Client: I have a nanobody design against a lysozyme from Pseudomonadota.

The target sequence: MDWPINQAGVELLKQWEGCRLTAYQDIVGVWTIGWGRTTDVQEGDTCTQEQADEWLREELVGFRDAVLKACTKPPTPNELSALTVFAYNVGVRAMTQSTALRRHNNGDPEGCIEAMKWFNMAGGRVVKGLIARRHAEAVLYQA

The starting nanobody: DVQLQASGGGSVQAGGSLRLSCVASQNIDNFYVLGWYRQVPGSQRERVALILAKIEFYAGSVEGRFTISRDNAKNSIYLQMNNLKPEDSAVYYCRADGDSVYWGQGTQVTVSS

This is the structural model for those sequences.
Amino acid sequence: MDWPINQAGVELLKQWEGCRLTAYQDIVGVWTIGWGRTTDVQEGDTCTQEQADEWLREELVGFRDAVLKACTKPPTPNELSALTVFAYNVGVRAMTQSTALRRHNNGDPEGCIEAMKWFNMAGGRVVKGLIARRHAEAVLYQA
Amino acid sequence: DVQLQASGGGSVQAGGSLRLSCVASQNIDNFYVLGWYRQVPGSQRERVALILAKIEFYAGSVEGRFTISRDNAKNSIYLQMNNLKPEDSAVYYCRADGDSVYWGQGTQVTVSS
């Protein structure tokens, strides 16, 4: 399977996202399967791991393309992958408007990862899981 | 509270090999980054090797010569260092990232020409 980001980025994203091969309802009752797919999902639906991965790959193409378009400084494979995983979590708009992207584009990799770590809140609270996730993405960015 | 105990350093002639070990006080599956760094006096610690999301990364200067590995049953990570060069001389520190960043105490590696 040809991933739009490198293997490290894929494995990092999978570490933080859950995958289920039988449809389930999320916290608001939306039918969900695989790595978070909701399109055309019904109770009782199943998929293979390969199908779940193909859906994720298709979704990641869009995220990678948006990140690549926003980068005026060409990113390395590790930088592109880290920024794509970051955008997947915080959203393309948040990433493209971020100080992190601006610092990347200005050739300031240490400043970029510092600004990425500012994205550590959910529901107005600092979340330990987001702190860890941002740190892991920062490690990939500079790997 | 996590403790990392590094060992296996020593003196070796250029071209030789050493294996570093680092034992963690808790299950190493609790960490999302495991790695080895090194430091020469007067410089910052530099990355030597790390495991992130099951993927190994190496500094260019050691790629092909050093291998990082882990043994979950022993709560240990290792650095196999082959074809050692004088520029590899440093204090080597293991690192584990979980709810915080933890460092071992360091082990000296000295490579003579």

How does it sit?

Consultant: It lies across a mostly helical surface. Numbering is sequential along each chain, not by an antibody scheme. In CDR1, Tyr32 rests against the target's Trp16, Ala132, His135 and Ala136, and Val33 against its Val139. In CDR2, Leu52, Ala53, Ile55 and Phe57 cover a patch including the target's Ala8, Glu11, Leu12 and Leu140. In CDR3, Arg95 and Asp97 hydrogen-bond to the target's His135, while framework Arg47 meets its Ala143. All structures and effects on binding here are computed, not measured.

Client: What about glycine in place of Arg95 and arginine in place of Gly98? Arg95 bonds to the target's His135, and Gly98 has no stable contact.

Consultant: Predicted binding is weaker, so the starting design remains the current lead. The hydrogen bond goes, Tyr32 shifts its contacts, and Arg98 only grazes the target's Ile131, Ala132 and His135, probably too little to compensate.

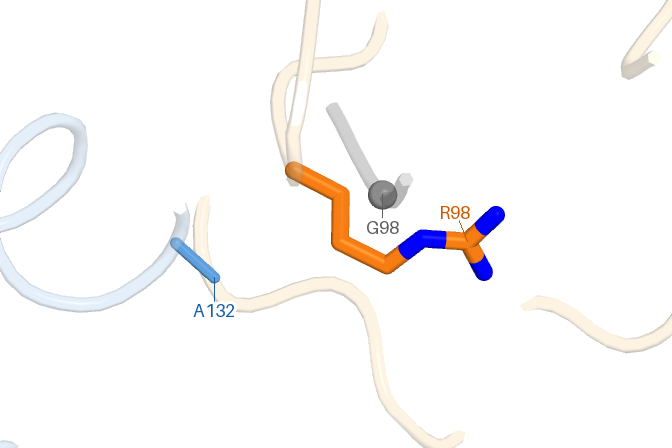
Arginine in place of Gly98 near the target's Ala132, with the old residue gray, the new orange and the target's residues blue. In every panel, a dashed line is a polar contact in that particular model; the description keeps to bonds found in a majority of the models.

Client: And proline in place of Tyr32, whose ring meets the target's Trp16, Ala132, His135 and Ala136?

Consultant: This mutant has stronger predicted binding and becomes the current lead. Pro32 keeps only the Trp16 contact, but Val33 now reaches the target's Ala136, and Asp99 its Lys128 and Ile131. A smaller, rigid residue may let the neighboring loops settle closer.

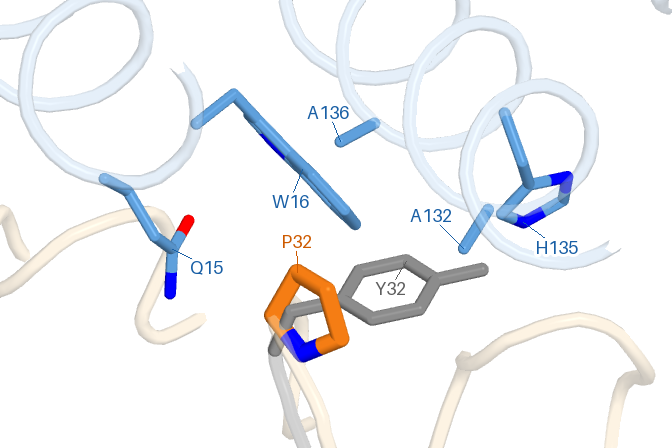
Proline in place of Tyr32, with the target's Gln15, Trp16, Ala132, His135 and Ala136.

Client: What of alanine in place of Asp29, which has no steady partner, with proline in place of Val101, which brushes the target's His135?

Consultant: The pair weakens predicted binding, and neither is kept. Neither new residue holds a contact, and Arg95 loses its bond to the target's His135, though Ile55 regains the target's Glu11. Proline may distort CDR3, but this mutant cannot separate the swaps.

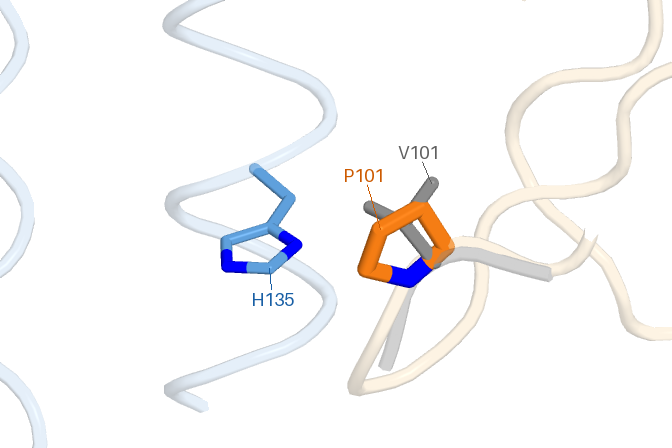
Proline in place of Val101, with the target's His135.

Client: Phe57 lies against the target's Ala8 and Ala143, and Val101 skims its His135. Suppose we have arginine in place of Phe57 and tyrosine in place of Val101?

Consultant: Predicted binding is much weaker, and the lead stands. No reliable pose emerges, so the new contacts are unknown. A charge may suit that nonpolar patch poorly, although the bulky tyrosine could also be responsible.

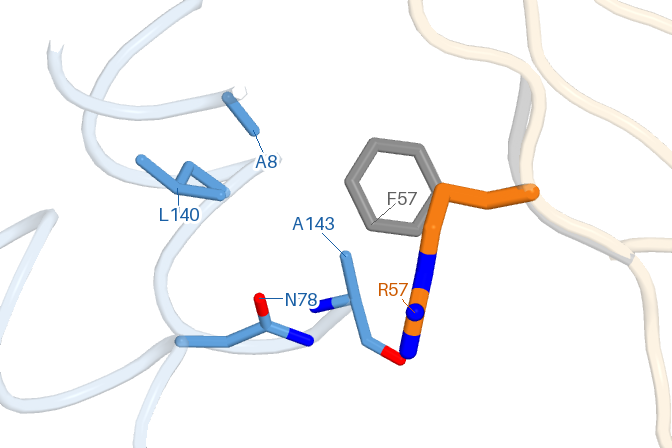
Arginine in place of Phe57, overlaid on the earlier design's pose, with the target's Ala8, Asn78, Leu140 and Ala143.

Client: How about leucine in place of Ile55, which touches the target's Gln7 and Ala8, plus serine in place of Asp97, which hydrogen-bonds to its His135?

Consultant: That is set aside, with far weaker predicted binding. The nanobody cannot be placed with confidence. Losing the carboxylate that pairs with histidine is a plausible cause, but the altered branching at position 55 may matter too.

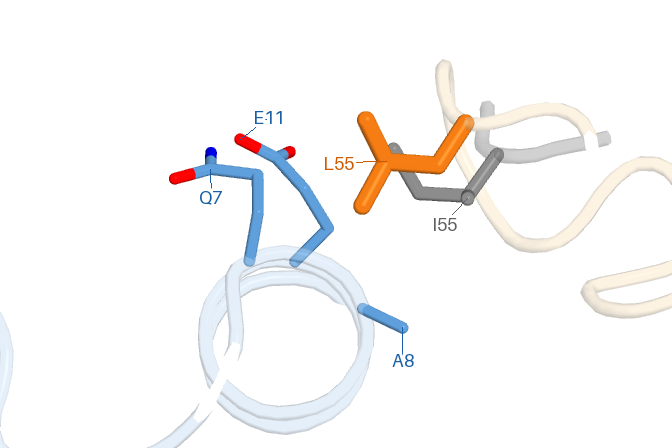
Leucine in place of Ile55, with the target's Gln7, Ala8 and Glu11.

Client: Take glutamine in place of Arg95 and lysine in place of Asp99. Arg95 bonds to the target's His135, and Asp99 sits against its Lys128 and Ile131.

Consultant: Predicted binding weakens sharply, leaving the lead unchanged. The pose is too uncertain to read. Lys99 might repel the target's Lys128, and glutamine might be too short to replace arginine.

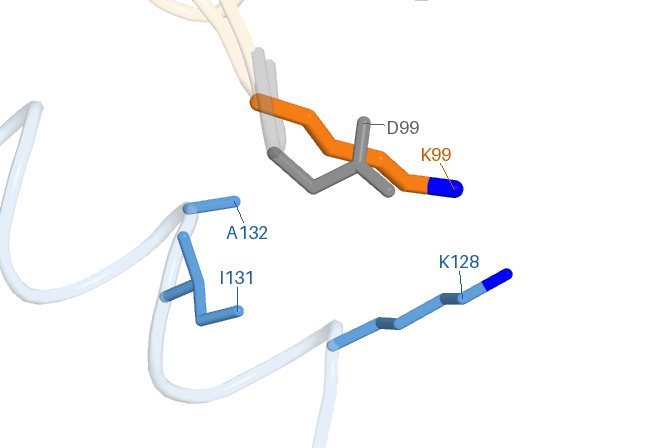
Lysine in place of Asp99, with the target's Lys128, Ile131 and Ala132.

Client: What does glutamate in place of Gly98 do? The glycine only skirts the target's Ala132 and His135.

Consultant: It gives weaker predicted binding and is dropped. Yet Glu98 forms a salt bridge with the target's Lys128, the backbone of Asn30 bonds to its Gln15, and Pro32 and Ile55 gain packing. These contacts don't explain the result. In general, an exposed salt bridge need not repay the cost of shedding water.

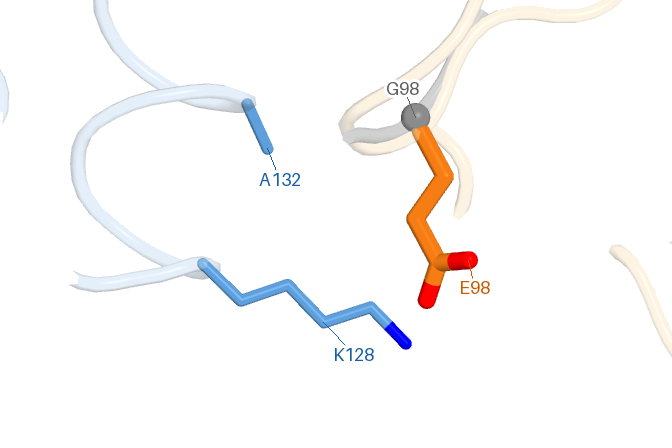
Glutamate in place of Gly98, with the target's Lys128 and Ala132.

Client: And methionine in place of Leu50, with valine in place of Asp99? Leu50 hardly reaches the target's Val139, while Asp99 meets its Lys128 and Ile131.

Consultant: Together they strengthen predicted binding, and both join Pro32 in the current lead. Met50 nestles against the target's Val139 and Val99 against its Lys128, although Arg95 loses its hydrogen bond. Better nonpolar packing is a likely reason, but neither swap can be credited alone.

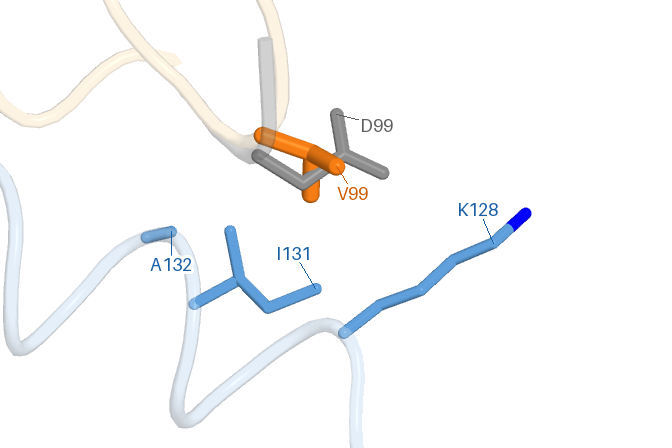
Valine in place of Asp99, with the target's Lys128, Ile131 and Ala132.

Client: Arg95 now just brushes the target's His135. What happens with asparagine in place of Arg95?

Consultant: Predicted binding is weaker, so arginine stays. Asn95 has no lasting contact, though the Gly98 backbone gains a bond to the target's His135. Arginine may support the loop's shape in a way its slight contact doesn't reveal.

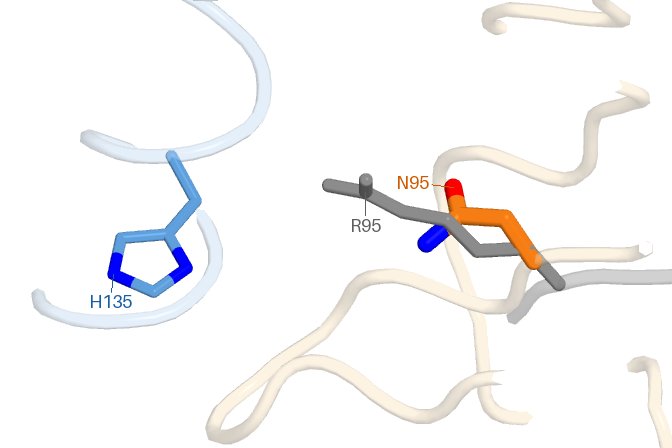
Asparagine in place of Arg95, with the target's His135.

Client: What about lysine in place of Arg95 and phenylalanine in place of Val101, both at the fringe of the target's His135?

Consultant: This mutant is much weaker in predicted binding and is not kept. Neither new side chain engages the target, while Val99 picks up the target's Ala132. Keeping the positive charge appears insufficient here, though phenylalanine may share the blame.

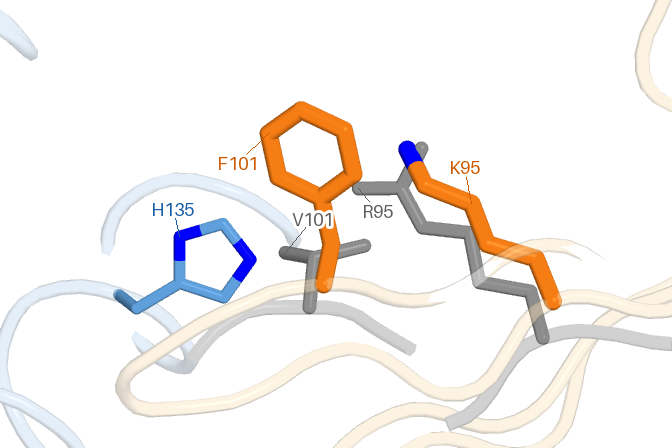
Lysine in place of Arg95 and phenylalanine in place of Val101, with the target's His135.

Client: Then threonine in place of Lys54, alongside lysine in place of Arg95? The old residues lightly touch the target's Glu11 and His135, respectively.

Consultant: The lead holds, as predicted binding is far weaker. Thr54 still grazes the target's Glu11, and Lys95 has no steady partner. The Gly98 backbone bonds to the target's His135, but Asp97 stops packing there, and Ala53 leaves the target's Leu12. Both Lys95 mutants fare badly, which casts suspicion on that swap without isolating it.

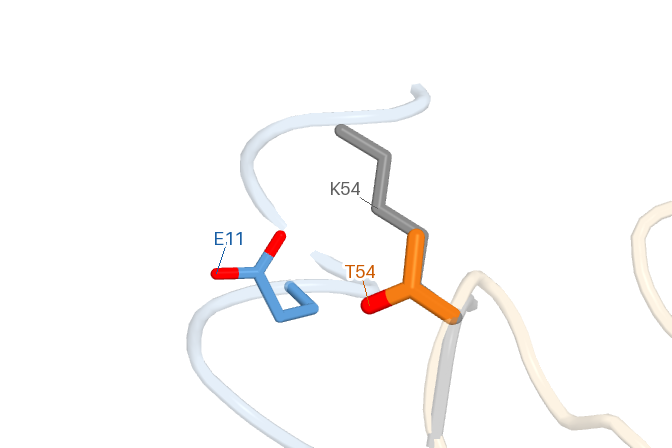
Threonine in place of Lys54, with the target's Glu11.

Client: Consider valine in place of Ala53 and valine in place of Ile55. Ala53 touches the target's Glu11 and Leu12, and Ile55 its Gln7, Ala8 and Glu11.

Consultant: Predicted binding is stronger, and both valines enter the current lead. Val53 meets the target's Glu11 and Gln15, and Val55 keeps the isoleucine's partners. Leu52 also gains the target's Leu12, and Lys54 settles on its Glu11. The pair seems to fit CDR2 more closely to this helix.

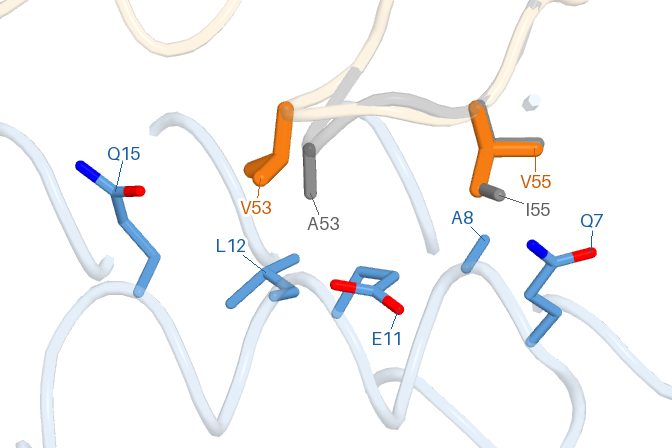
Valines in place of Ala53 and Ile55, with the target's Gln7, Ala8, Glu11, Leu12 and Gln15.

Client: How does proline in place of Val101 fare by itself? The valine still skims the target's His135.

Consultant: It weakens predicted binding, so valine remains. Pro101 makes no stable contact, and Pro32 loses one it has in the lead, with the target's Ala136. Proline's constrained backbone may shift how the loops sit.

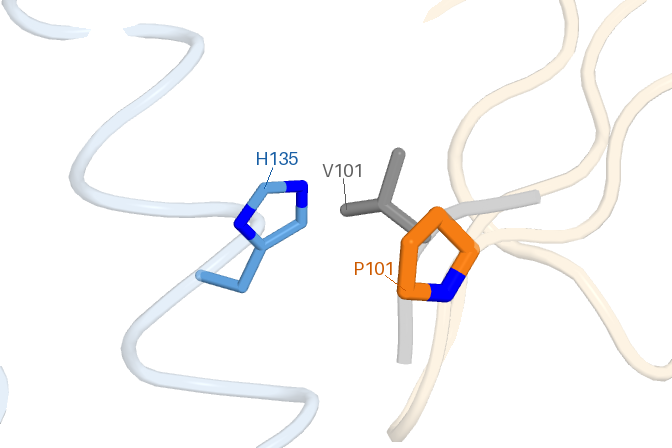
Proline in place of Val101, with the target's His135.

Client: And that same swap plus aspartate in place of Val99, which now lies against the target's Lys128 and Ile131?

Consultant: Predicted binding is much weaker, and neither is adopted. Asp99 retains only the target's Ile131, and Pro101 again lacks a partner. The drop exceeds that with proline alone, suggesting that valine suits this spot better, despite the nearby positive charge.

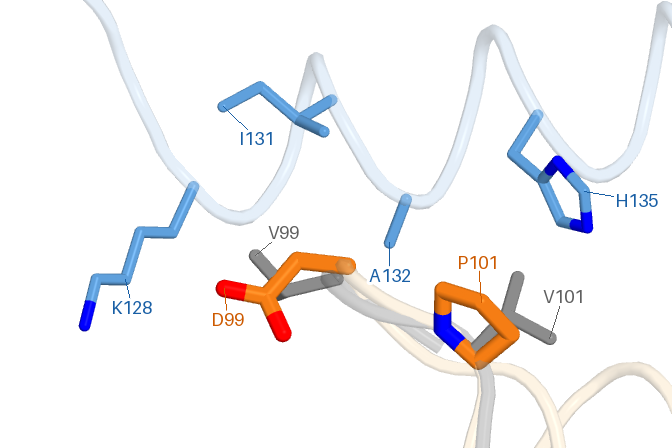
Aspartate in place of Val99 and proline in place of Val101, with the target's Lys128, Ile131, Ala132 and His135.

Client: What about just arginine in place of Gly98, at the edge of the target's Ala132 and His135?

Consultant: Predicted binding is essentially unchanged, and the lead keeps glycine. Arg98 makes the same glancing contacts, so its side chain probably points toward solvent. That hints that removing Arg95 is the costly part of the first mutant, though the background differs.

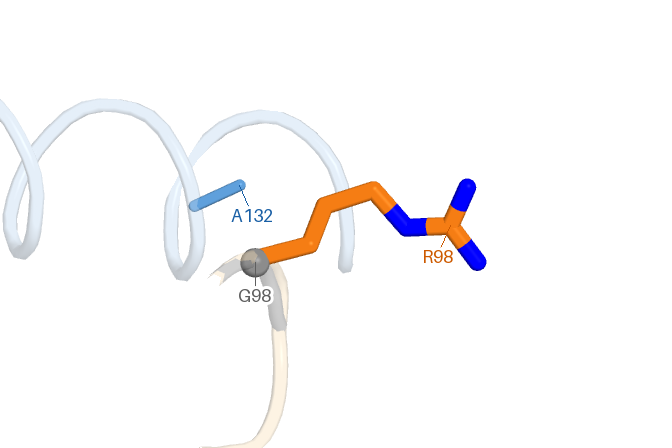
Arginine in place of Gly98, with the target's Ala132.

Client: Suppose that arginine comes with isoleucine in place of Leu52, which presses against the target's Leu12, Ala136 and Leu140?

Consultant: Weaker predicted binding follows, so the lead stays. Ile52 touches the target's Val139 and Leu140 but gives up its Leu12 and Ala136, although Val53 picks up that Leu12. Since Arg98 alone is neutral, isoleucine is the likely cause, perhaps because branching nearer the backbone fits less well.

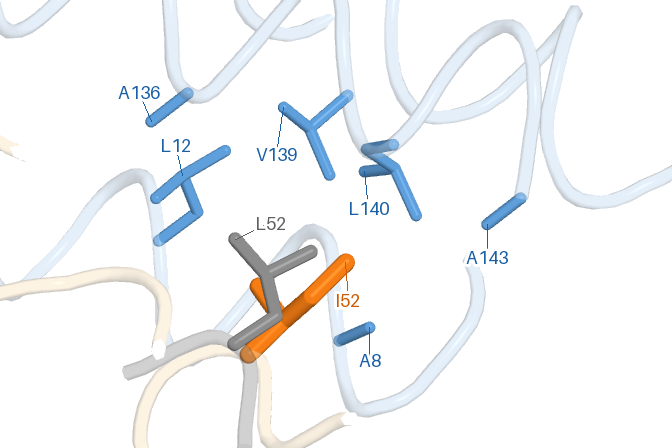
Isoleucine in place of Leu52, with the target's Ala8, Leu12, Ala136, Val139, Leu140 and Ala143.

Client: What of asparagine in place of Leu52, on that same patch, and threonine in place of Val99, beside the target's Lys128 and Ile131?

Consultant: Predicted binding becomes far weaker, and both are discarded. There is no trustworthy pose to inspect. Each swap puts a polar group where a nonpolar side chain packs, which may be costly without a hydrogen-bond partner.

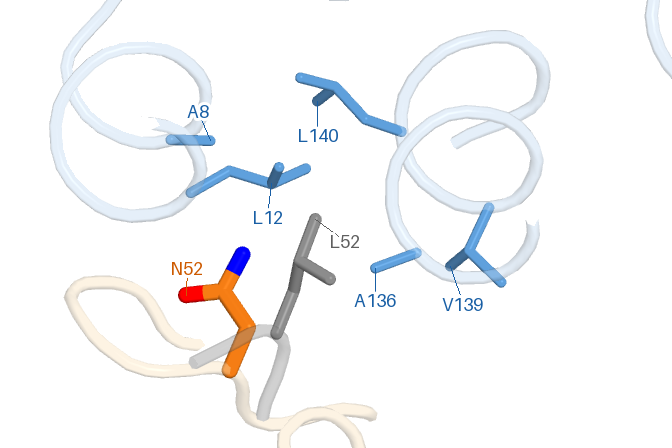
Asparagine in place of Leu52, overlaid on the earlier design's pose, with the target's Ala8, Leu12, Ala136, Val139 and Leu140.

Client: And isoleucine in place of Pro32, with methionine in place of Val55? Pro32 meets the target's Trp16 and Ala136, and Val55 its Gln7, Ala8 and Glu11.

Consultant: This mutant has much weaker predicted binding and doesn't replace the lead. Ile32 adds the target's Gln15, but Met55 loses its Glu11. Val53 comes off both of those residues, and Leu52 off the target's Leu12. Either larger side chain could be nudging CDR2 away.

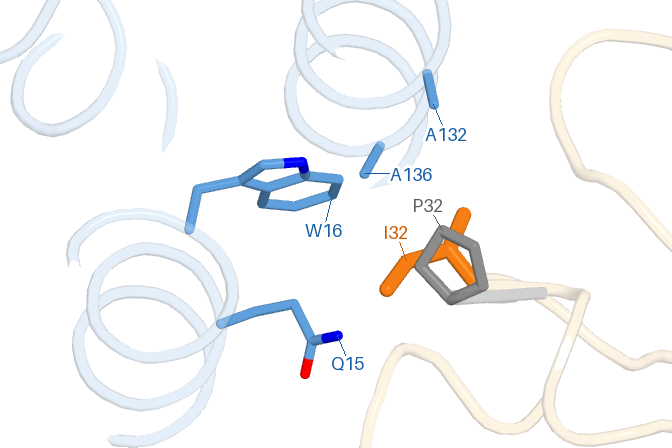
Isoleucine in place of Pro32, with the target's Gln15, Trp16, Ala132 and Ala136.

Client: Which design comes out best overall?

Consultant: The one carrying Pro32, Met50, Val53, Val55 and Val99. Its predicted binding is much stronger than the starting design's, and its interface is modelled with confidence.

Its sequence: DVQLQASGGGSVQAGGSLRLSCVASQNIDNFPVLGWYRQVPGSQRERVAMILVKVEFYAGSVEGRFTISRDNAKNSIYLQMNNLKPEDSAVYYCRADGVSVYWGQGTQVTVSS

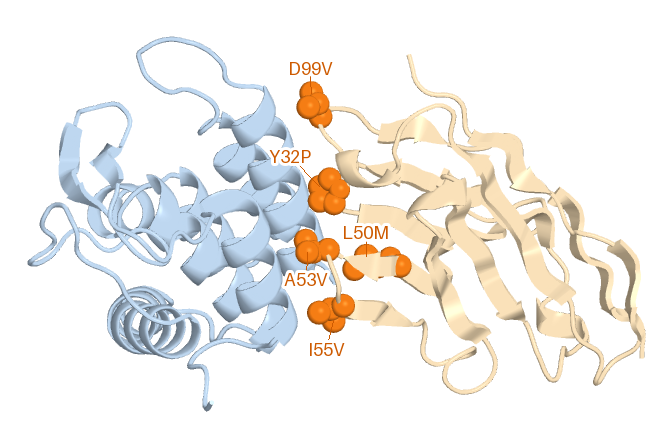
The final complex, with the target pale blue, the binder pale orange and the side chains that differ from the start as orange spheres.

Client: So what does this target want from a binder?

Consultant: The predictions favor closely fitted, mostly nonpolar side chains. In CDR1, that means compact Pro32 against the target's Trp16 and Ala136, with Val33 alongside. In CDR2, they favor Leu52 spanning the target's Leu12, Ala136 and Leu140, valines at 53 and 55 along its helix from Gln7 to Gln15, Met50 on its Val139, and Phe57 across its Ala8 and Ala143. In CDR3, they favor Asp97 hydrogen-bonded to the target's His135 and Val99 against its Lys128 and Ile131, with the binder's Arg95 and Val101 retained despite their slight contacts.

They disfavor proline at binder position 101, glutamate at 98 and replacing Arg95. On the less certain evidence of paired swaps, they also disfavor replacing Leu52 or Asp97, charges at 57 or 99, and extra bulk at 32 and 55.